Swapping residues in a minibinder against a DUF7149 protein

The target is the DUF7149 domain-containing protein from Staphylococcus pseudintermedius.

Target sequence: MMSKEKLNTKAFQEIIAYYLNERLIYKNLEIKKVIITNGLSWFIIEAKEIEKYFFKNKNLIDLVTKFYNNQLSSNKTDFLYSEVIAPEIDKSIEKGITIAHFDLRHALKQGDKIEIKKII

Starting minibinder: GKKSSVLLHIKDEKTGETFDILIKLVSKGSKEVMKKIVKQVKKLVKDPKEFEELVKLGKPVIPVLKIID

A model of the two together, with the target as the first chain:
């Protein structure tokens, strides 16, 4: 499960893969944010950060494009997630990708106002 | 899988601008649990001012090395 202590999870890998599929294959430039959530804990990454750390990585983009076009010898999604994207997530975290996090269990009532305790 | 991911098409009612939000729902639950999470997300993003307040209150996540035995 994704947490502040363990960010590089399958959920993160999958959402990066899905973002890149939308961006590269469907030419979707309209995604502004990605969100990973279980309804209480929320991780939010601006598309701008994903462009910076993933889309501008030419080698990554070449591999991902070939994967989605069935031009690699492996079409297994676990290969894409664990062998291609997961290492790049580790690099992005080390380089300081911005990920916002909040937990609604600590937020003030939304009526109609939410105050979120800071989580560092 | 892919059925736990949702692409939302959002219109900012203040500016008339449209944009997408890609969501990964991390749930062990049924379709019912996922529907509740999607409804919660839609409620939060339907009011762009309130959603931006939530995002502004969020802090950058500082990477924490987890030491595992």
């Amino acid at each position: 499960m994704m947490s502040k202590e363990k960010l590089n999870t399958k959920a993160f890998q999958e959402i990066i893969a899905y973002y890149l599929n939308e961006r590269l294959i469907y030419k979707n430039l309209e995604i502004k944010k990605v969100i990973i959530t279980n309804g209480l804990s929320w991780f939010i990454i601006e598309a701008k950060e994903i462009e910076k750390y993933f889309f501008k990585n030419k080698n990554l983009i070449d591999l991902v494009t070939k994967f989605y076009n069935n031009q690699l010898s492996s079409n297994k999604t676990d290969f894409l997630y664990s062998e291609v994207i997961a290492p790049e997530i580790d690099k992005s975290i080390e380089k300081g990708i911005t990920i916002a996090h909040f937990d609604l269990r600590h937020a003030l009532k939304q009526g109609d106002k939410i105050e979120i305790k800071k989580i560092i | 899988g892919k059925k736990s991911s949702v692409l939302l098409h959002i219109k900012d009612e203040k500016t008339g601008e449209t944009f997408d939000i890609l969501i990964k729902l991390v749930s062990k639950g049924s379709k019912e649990v996922m529907k509740k999470i999607v409804k919660q997300v839609k409620k939060l993003v339907k009011d762009p001012k309130e959603f931006e307040e939530l995002v502004k209150l969020g802090k950058p996540v500082i990477p924490v090395l987890k030491i595992i035995d």

Every structure and outcome here is a computer prediction, with binding judged by a model's score for the interface rather than measured.

1. Q: Binder Ser5, on the first strand, rests against target Tyr18, while Ile67, on the second helix, has no lasting contact. What do Ser5Ile and Ile67Thr do? A: Computed binding goes up, and this mutant becomes the working design. The binder shifts, its Lys24 reaches target Ile36, and Thr67 stays clear. Ile5 still meets Tyr18 and may suit the aromatic ring better than polar serine, though neither swap is tested alone.

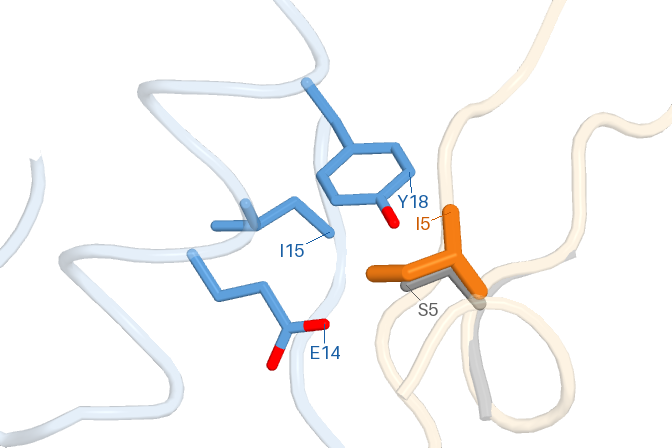
Ser5Ile beside target Glu14, Ile15 and Tyr18, with the old side chain gray, the new one orange and the target's residues blue. Here and below, any dashes link polar atoms that lie close in one sampled model; the description keeps to bonds found in a majority of the models.

2. Q: On the binder's second strand, Ile23 touches target Ile35. Loop residue Val26 makes a backbone hydrogen bond to target Thr37, and Gly58, on the second helix, grazes target His101. How do Ile23Val, Val26Leu and Gly58Met fare? A: The mutant is superior by the score, and all three carry forward. In a shifted pose, Val23 keeps Ile35 and Met58 has no regular partner. Leu26 keeps the hydrogen bond and lies against target Ile36, Thr37 and Asn38, so its longer reach may contribute.

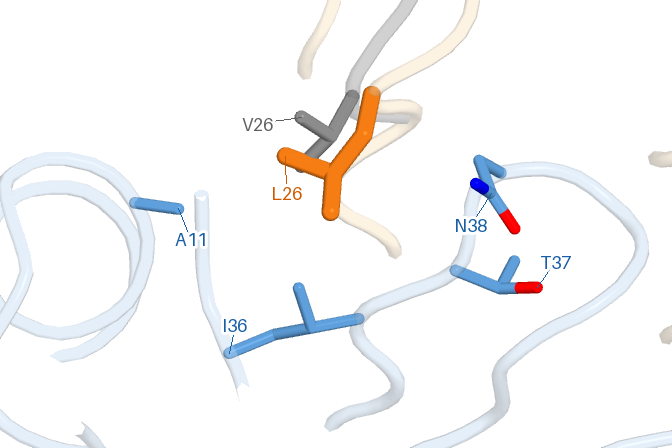
Val26Leu with target Ala11, Ile36, Thr37 and Asn38.

3. Q: Binder Leu44, on the first helix, leans on target Trp42, and Glu52, on the second, touches target Ile114. What about Leu44Ser with Glu52Lys? A: The pair is predicted to be deleterious and is dropped. Neither new residue holds a contact. As the binder shifts, its Gln40 and Val41 leave Trp42, although Val61 arrives there. Serine is probably too small and polar to replace leucine's packing.

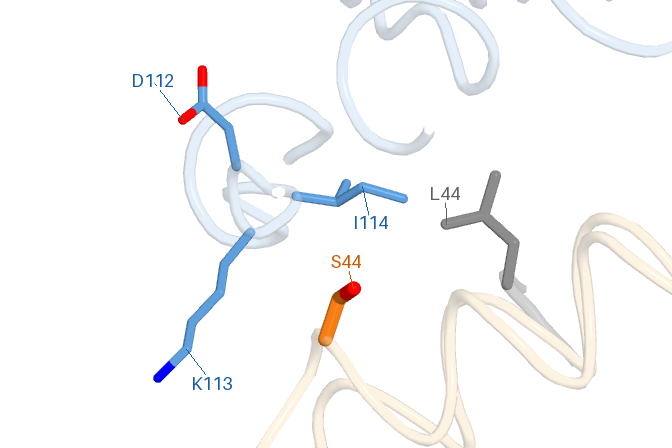
Leu44Ser near target Asp112, Lys113 and Ile114, with the old binder overlaid on the new pose.

4. Q: Binder Leu26 lies along target Ile36, Thr37 and Asn38, and Ile37, on the first helix, covers target Gly39. What follows from Leu26Ile and Ile37Thr? A: Computed binding goes down, so the working design stands. The pose shifts, with Ile26 keeping the same partners and the binder's new Thr37 meeting target Leu40. A less hydrophobic helix face may be the cost, but the contacts do not settle it.

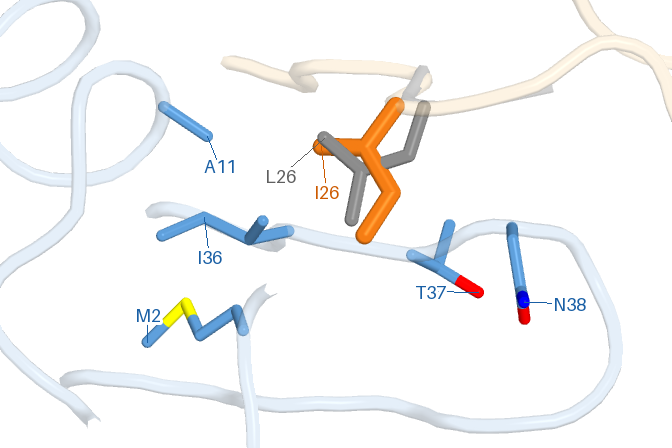
Leu26Ile with target Met2, Ala11, Ile36, Thr37 and Asn38.

5. Q: On the binder's second strand, Ile21 touches target Lys33 and Ile35, and Val23 also touches Ile35. Between them, Leu22 nestles among target Ile15, Tyr18, Tyr19 and Val34, its backbone bonded to Lys33 and Ile35. What happens with Ile21Leu, Leu22Lys and Val23Ala? A: The mutant is expected to be a much weaker binder and is set aside. It docks differently, with Leu21 and Ala23 disengaged and Lys22 forming a salt bridge to target Glu22. A charge probably fits poorly in leucine's hydrophobic niche, though the flanking swaps may also matter.

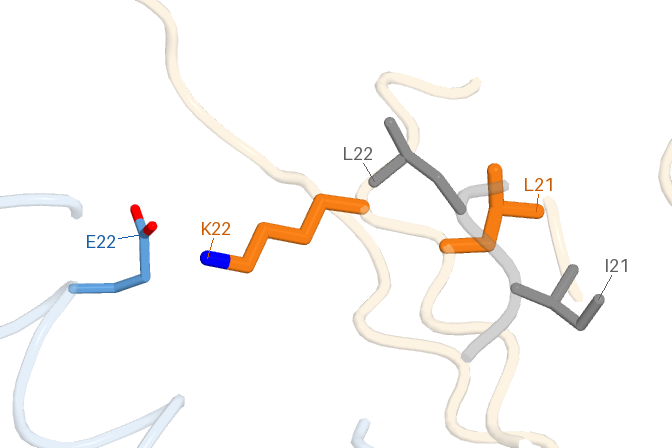
Leu22Lys and Ile21Leu with target Glu22, the old binder overlaid on the new pose.

6. Q: Binder Lys2, in a loop, brushes target Tyr18, and Leu65, on the second helix, touches target Leu40. How do Lys2Ile and Leu65Ile compare? A: The mutant is far inferior by the score and is not kept. The binder adopts another pose, where Ile2 grazes target Glu30 and Ile65 meets target Trp42. Isoleucine's branching near the backbone might disturb the helix, but the contacts leave so large a drop unexplained.

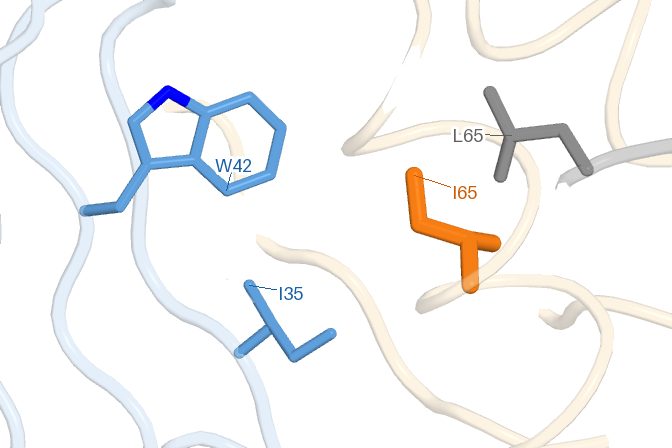
Leu65Ile with target Ile35 and Trp42, the old binder overlaid on the new pose.

7. Q: On the binder's first helix, Lys36 has no regular partner and Gln40 touches target Trp42. What comes of Lys36Asp and Gln40Asp? A: They are predicted to be beneficial and join the working design. Asp36 stays free, while Asp40 meets target Leu108. Binder Val33 gains target Leu40 and Leu104, although binder Ile21 and Ile37 lose contacts. Neither aspartate forms a salt bridge with the target, so the gain may come from the helix settling differently.

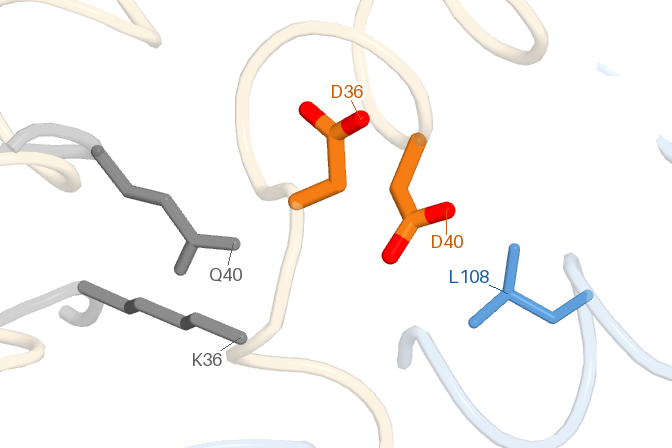
Gln40Asp and Lys36Asp with target Leu108, the old binder overlaid on the new pose.

8. Q: Binder Leu44 now sits among target Ala107, Leu108 and Ile114, with a backbone hydrogen bond to the last. Val61, on the binder's second helix, touches target Trp42. What do Leu44Glu and Val61Ala do? A: Computed binding falls sharply, and both are discarded. In the shifted pose, Glu44 only skims Leu108 and Ala61 loses contact. As with serine earlier, a polar residue at 44 seems a poor match for hydrophobic partners, and trimming Val61 may add to the loss.

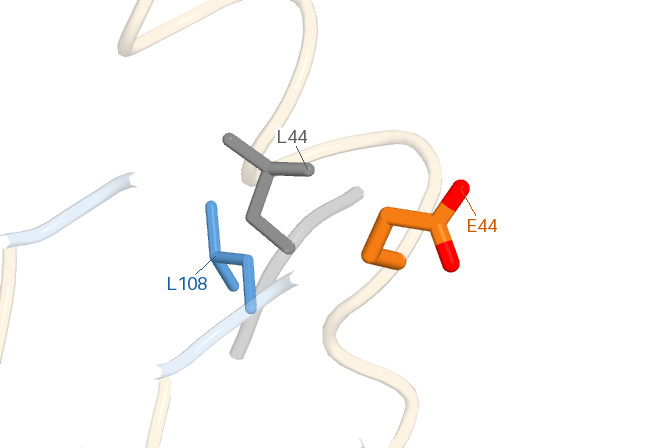
Leu44Glu with target Leu108, the old binder overlaid on the new pose.

9. Q: Binder Met58 now touches target Trp42 and Phe102, while Ile68, in the terminal loop, is off the interface. What about Met58Ile and Ile68Leu? A: The mutant is expected to be a stronger binder and becomes the working design. Ile58 keeps only Trp42, and Leu68 stays clear. Binder Ile21 regains target Lys33 and Ile35, and binder Ile37 regains target Gly39, while some other helix contacts lapse. The more compact isoleucine may let the strand and helices fit the target better together.

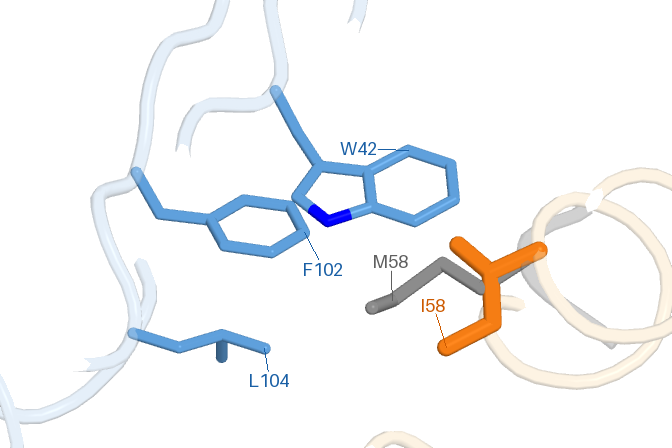
Met58Ile with target Trp42, Phe102 and Leu104.

10. Q: Binder loop residues Ser30 and Asp47 make no lasting contact with the target. What is the effect of Ser30Ala and Asp47Gly? A: The mutant is inferior by the score and is left behind. Ala30 brushes target Asn38 and Gly47 stays free, while binder Lys43 and Val45 lose target Leu108 and Ile114, respectively. Glycine may loosen the loop between the helices, an indirect effect that the contacts cannot confirm.

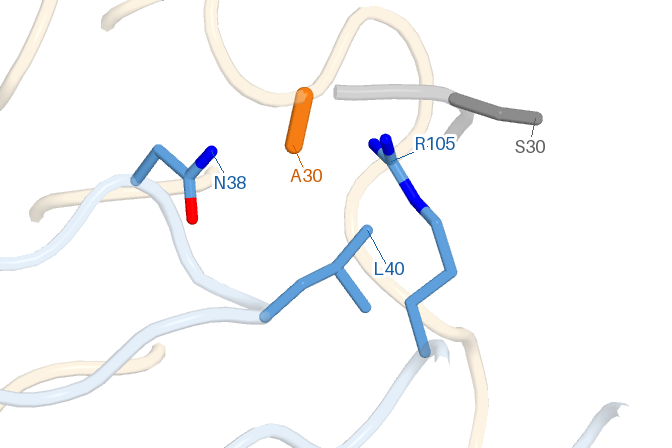
Ser30Ala with target Asn38, Leu40 and Arg105, the old binder overlaid on the new pose.

11. Q: Binder Met34, on the first helix, grazes target Asn38, and Glu50, on the second, lies against target Ile116 and Ile120. How do Met34Val and Glu50Leu fare? A: They are predicted to be strongly deleterious, and neither is retained. Both positions lose contact as the pose shifts, and the binder's first helix gives up packing against target Leu104 and Leu108. Leucine might seem a natural partner for isoleucines, but these swaps apparently change how the helices sit.

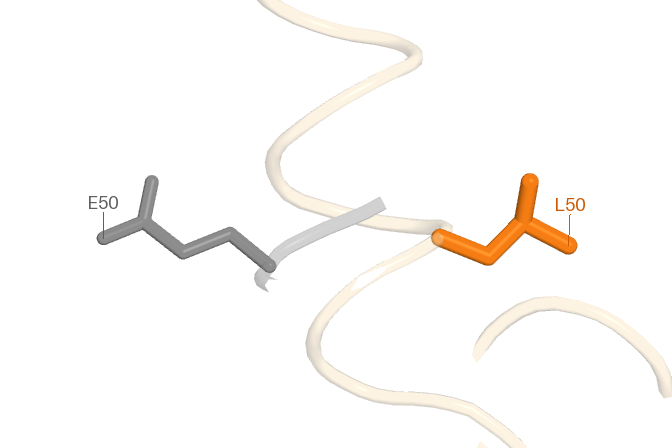
Glu50Leu, with the old binder overlaid on the new pose.

12. Q: Binder Phe19, on the second strand, rests on target Lys32, and binder Ile58 on target Trp42. What happens with Phe19Tyr and Ile58Met? A: Computed binding goes down, leaving the working design unchanged. Tyr19 keeps Lys32 and Met58 adds target Phe102, but binder Ile37 loses target Gly39 and Trp42. This partly reverses mutant 9 and suggests that methionine gains its contact at the first helix's expense, although tyrosine could share the blame.

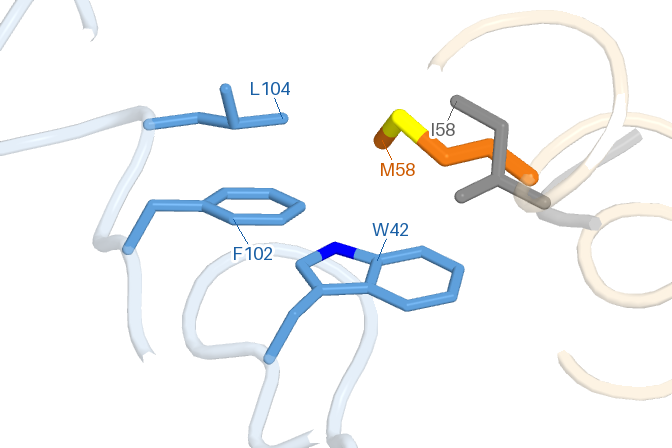
Ile58Met with target Trp42, Phe102 and Leu104.

13. Q: Binder Gly1 is free at the chain's tip, while Leu22 contacts target Ile15, Tyr18, Tyr19 and Ile31 and pairs its backbone with the target's strand. What do Gly1Leu and Leu22Asp bring? A: The mutant is far inferior by the score and is dropped. It binds in a different modelled pose, with neither new residue engaged. Together with the lysine result, this suggests that the niche around position 22 rejects either charge.

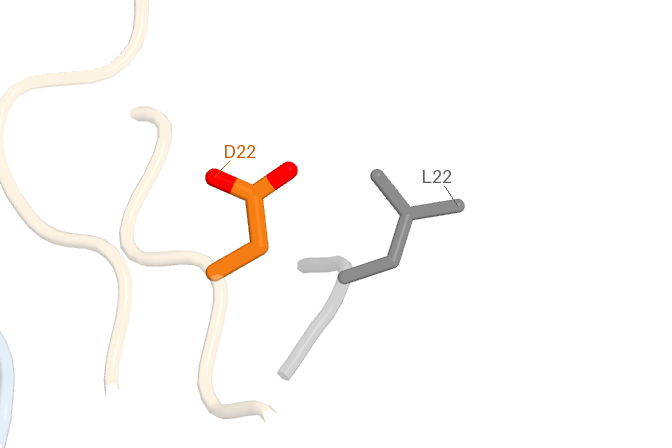
Leu22Asp, with the old binder overlaid on the new pose.

14. Q: Binder Ser4, in a loop, and Pro60, on the second helix, lack regular partners, while Ile58 touches target Trp42. What about Ser4Asn, Ile58Met and Pro60Asp? A: A much weaker binder is expected, so none carries forward. Asn4 and Asp60 stay clear, and Met58 touches target Trp42 and Leu104. Binder Ile37 again loses target Gly39 and Trp42. Replacing proline may also reshape the helix, but the contacts alone do not explain the size of the fall.

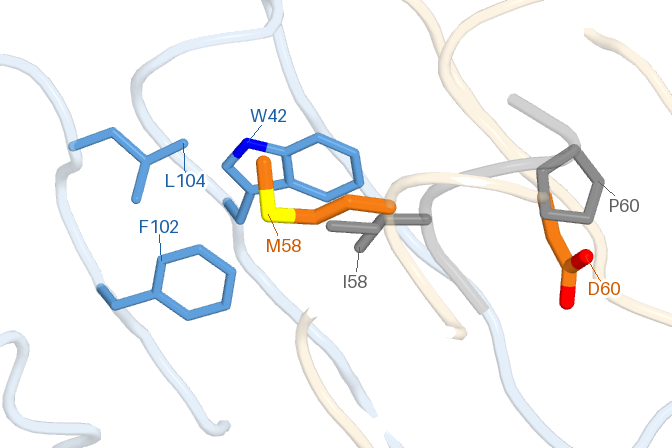
Ile58Met and Pro60Asp with target Trp42, Phe102 and Leu104.

15. Q: Binder Ile21 lies on target Lys33 and Ile35, and binder Glu50 on target Ile116 and Ile120. What results from Ile21Gln and Glu50Asp? A: Computed binding drops steeply, and the pair is rejected. The model cannot place this mutant reliably, so there are no new contacts to read. Plausibly, glutamine is too polar for the strand's packing, or aspartate too short to stand in for glutamate.

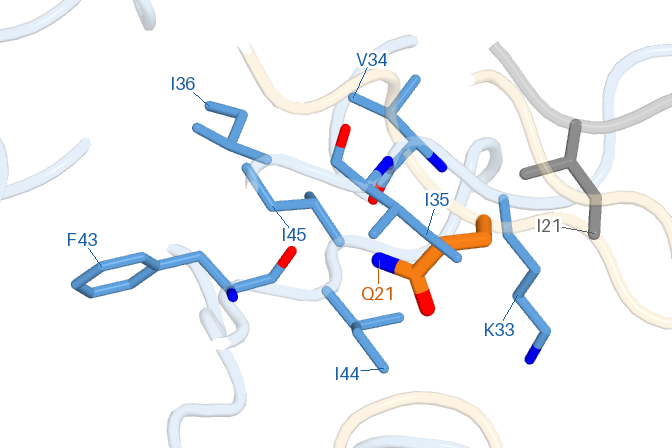
Ile21Gln near target Lys33, Ile35 and Ile44, with the mutant overlaid on the earlier design's pose.

16. Q: Binder Ile5 touches target Glu14 and Tyr18, and binder Leu22 sits among target Ile15, Tyr18, Tyr19 and Ile31. How do Ile5Pro and Leu22Val compare? A: The pair is predicted to be about neutral, and the working design stays. Pro5 keeps both partners. Val22 exchanges target Tyr19 for Val34 and preserves the backbone hydrogen bonds, suggesting that hydrophobic character matters more here than leucine's exact shape.

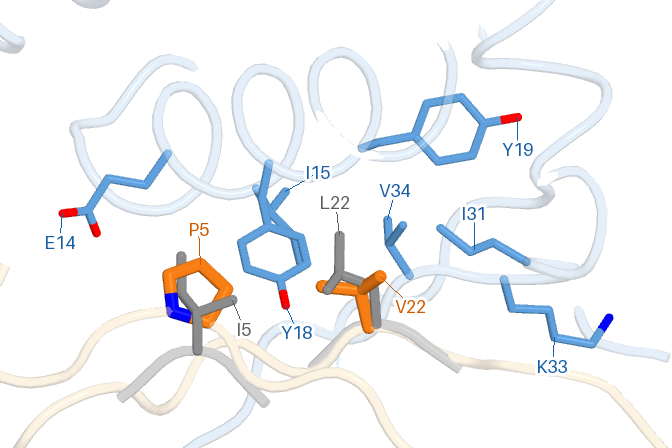
Leu22Val and Ile5Pro with target Glu14, Ile15, Tyr18, Tyr19, Ile31 and Val34.

The best design overall is mutant 9, which is far superior to the start by the score and has a confidently predicted interface. It carries Ser5Ile, Ile23Val, Val26Leu, Lys36Asp, Gln40Asp, Gly58Ile, Ile67Thr and Ile68Leu.

Final sequence: GKKSIVLLHIKDEKTGETFDILVKLLSKGSKEVMKDIVKDVKKLVKDPKEFEELVKLIKPVIPVLKTLD

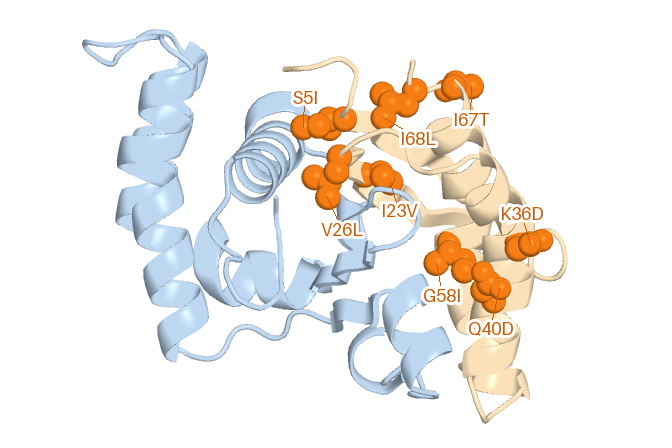
The final complex, with the target pale blue, the binder pale orange and the side chains that differ from the start as orange spheres.

What does this target want from a binder? The predictions favor a strand, binder residues 20 to 24 continuing to loop residue 26, that hydrogen-bonds along the target's backbone from Glu30 to Thr37. Binder position 22 should be hydrophobic, leucine or apparently valine, to face target Ile15 and Tyr18. Around it, the favored binder has nonpolar Ile5, Ile21, Val23 and Leu26, with Asp20 hydrogen-bonding to target Asn28 and Lys24 forming a salt bridge to target Glu14.

On the binder's helices, the predictions favor Ile37, Ile58, Val61 and Leu65 around target Trp42, and Leu44 against target Ala107, Leu108 and Ile114. They also favor acidic residues at binder positions 36 and 40, and keeping Glu50 beside target Ile116 and Ile120.

The predictions disfavor mutants with a charge at binder position 22, polar residues at 21, 37 or 44, methionine in place of Ile58, or leucine or aspartate in place of Glu50. Every mutant combines swaps, so these preferences are inferences, best supported where a pattern repeats, at positions 22, 44 and 58.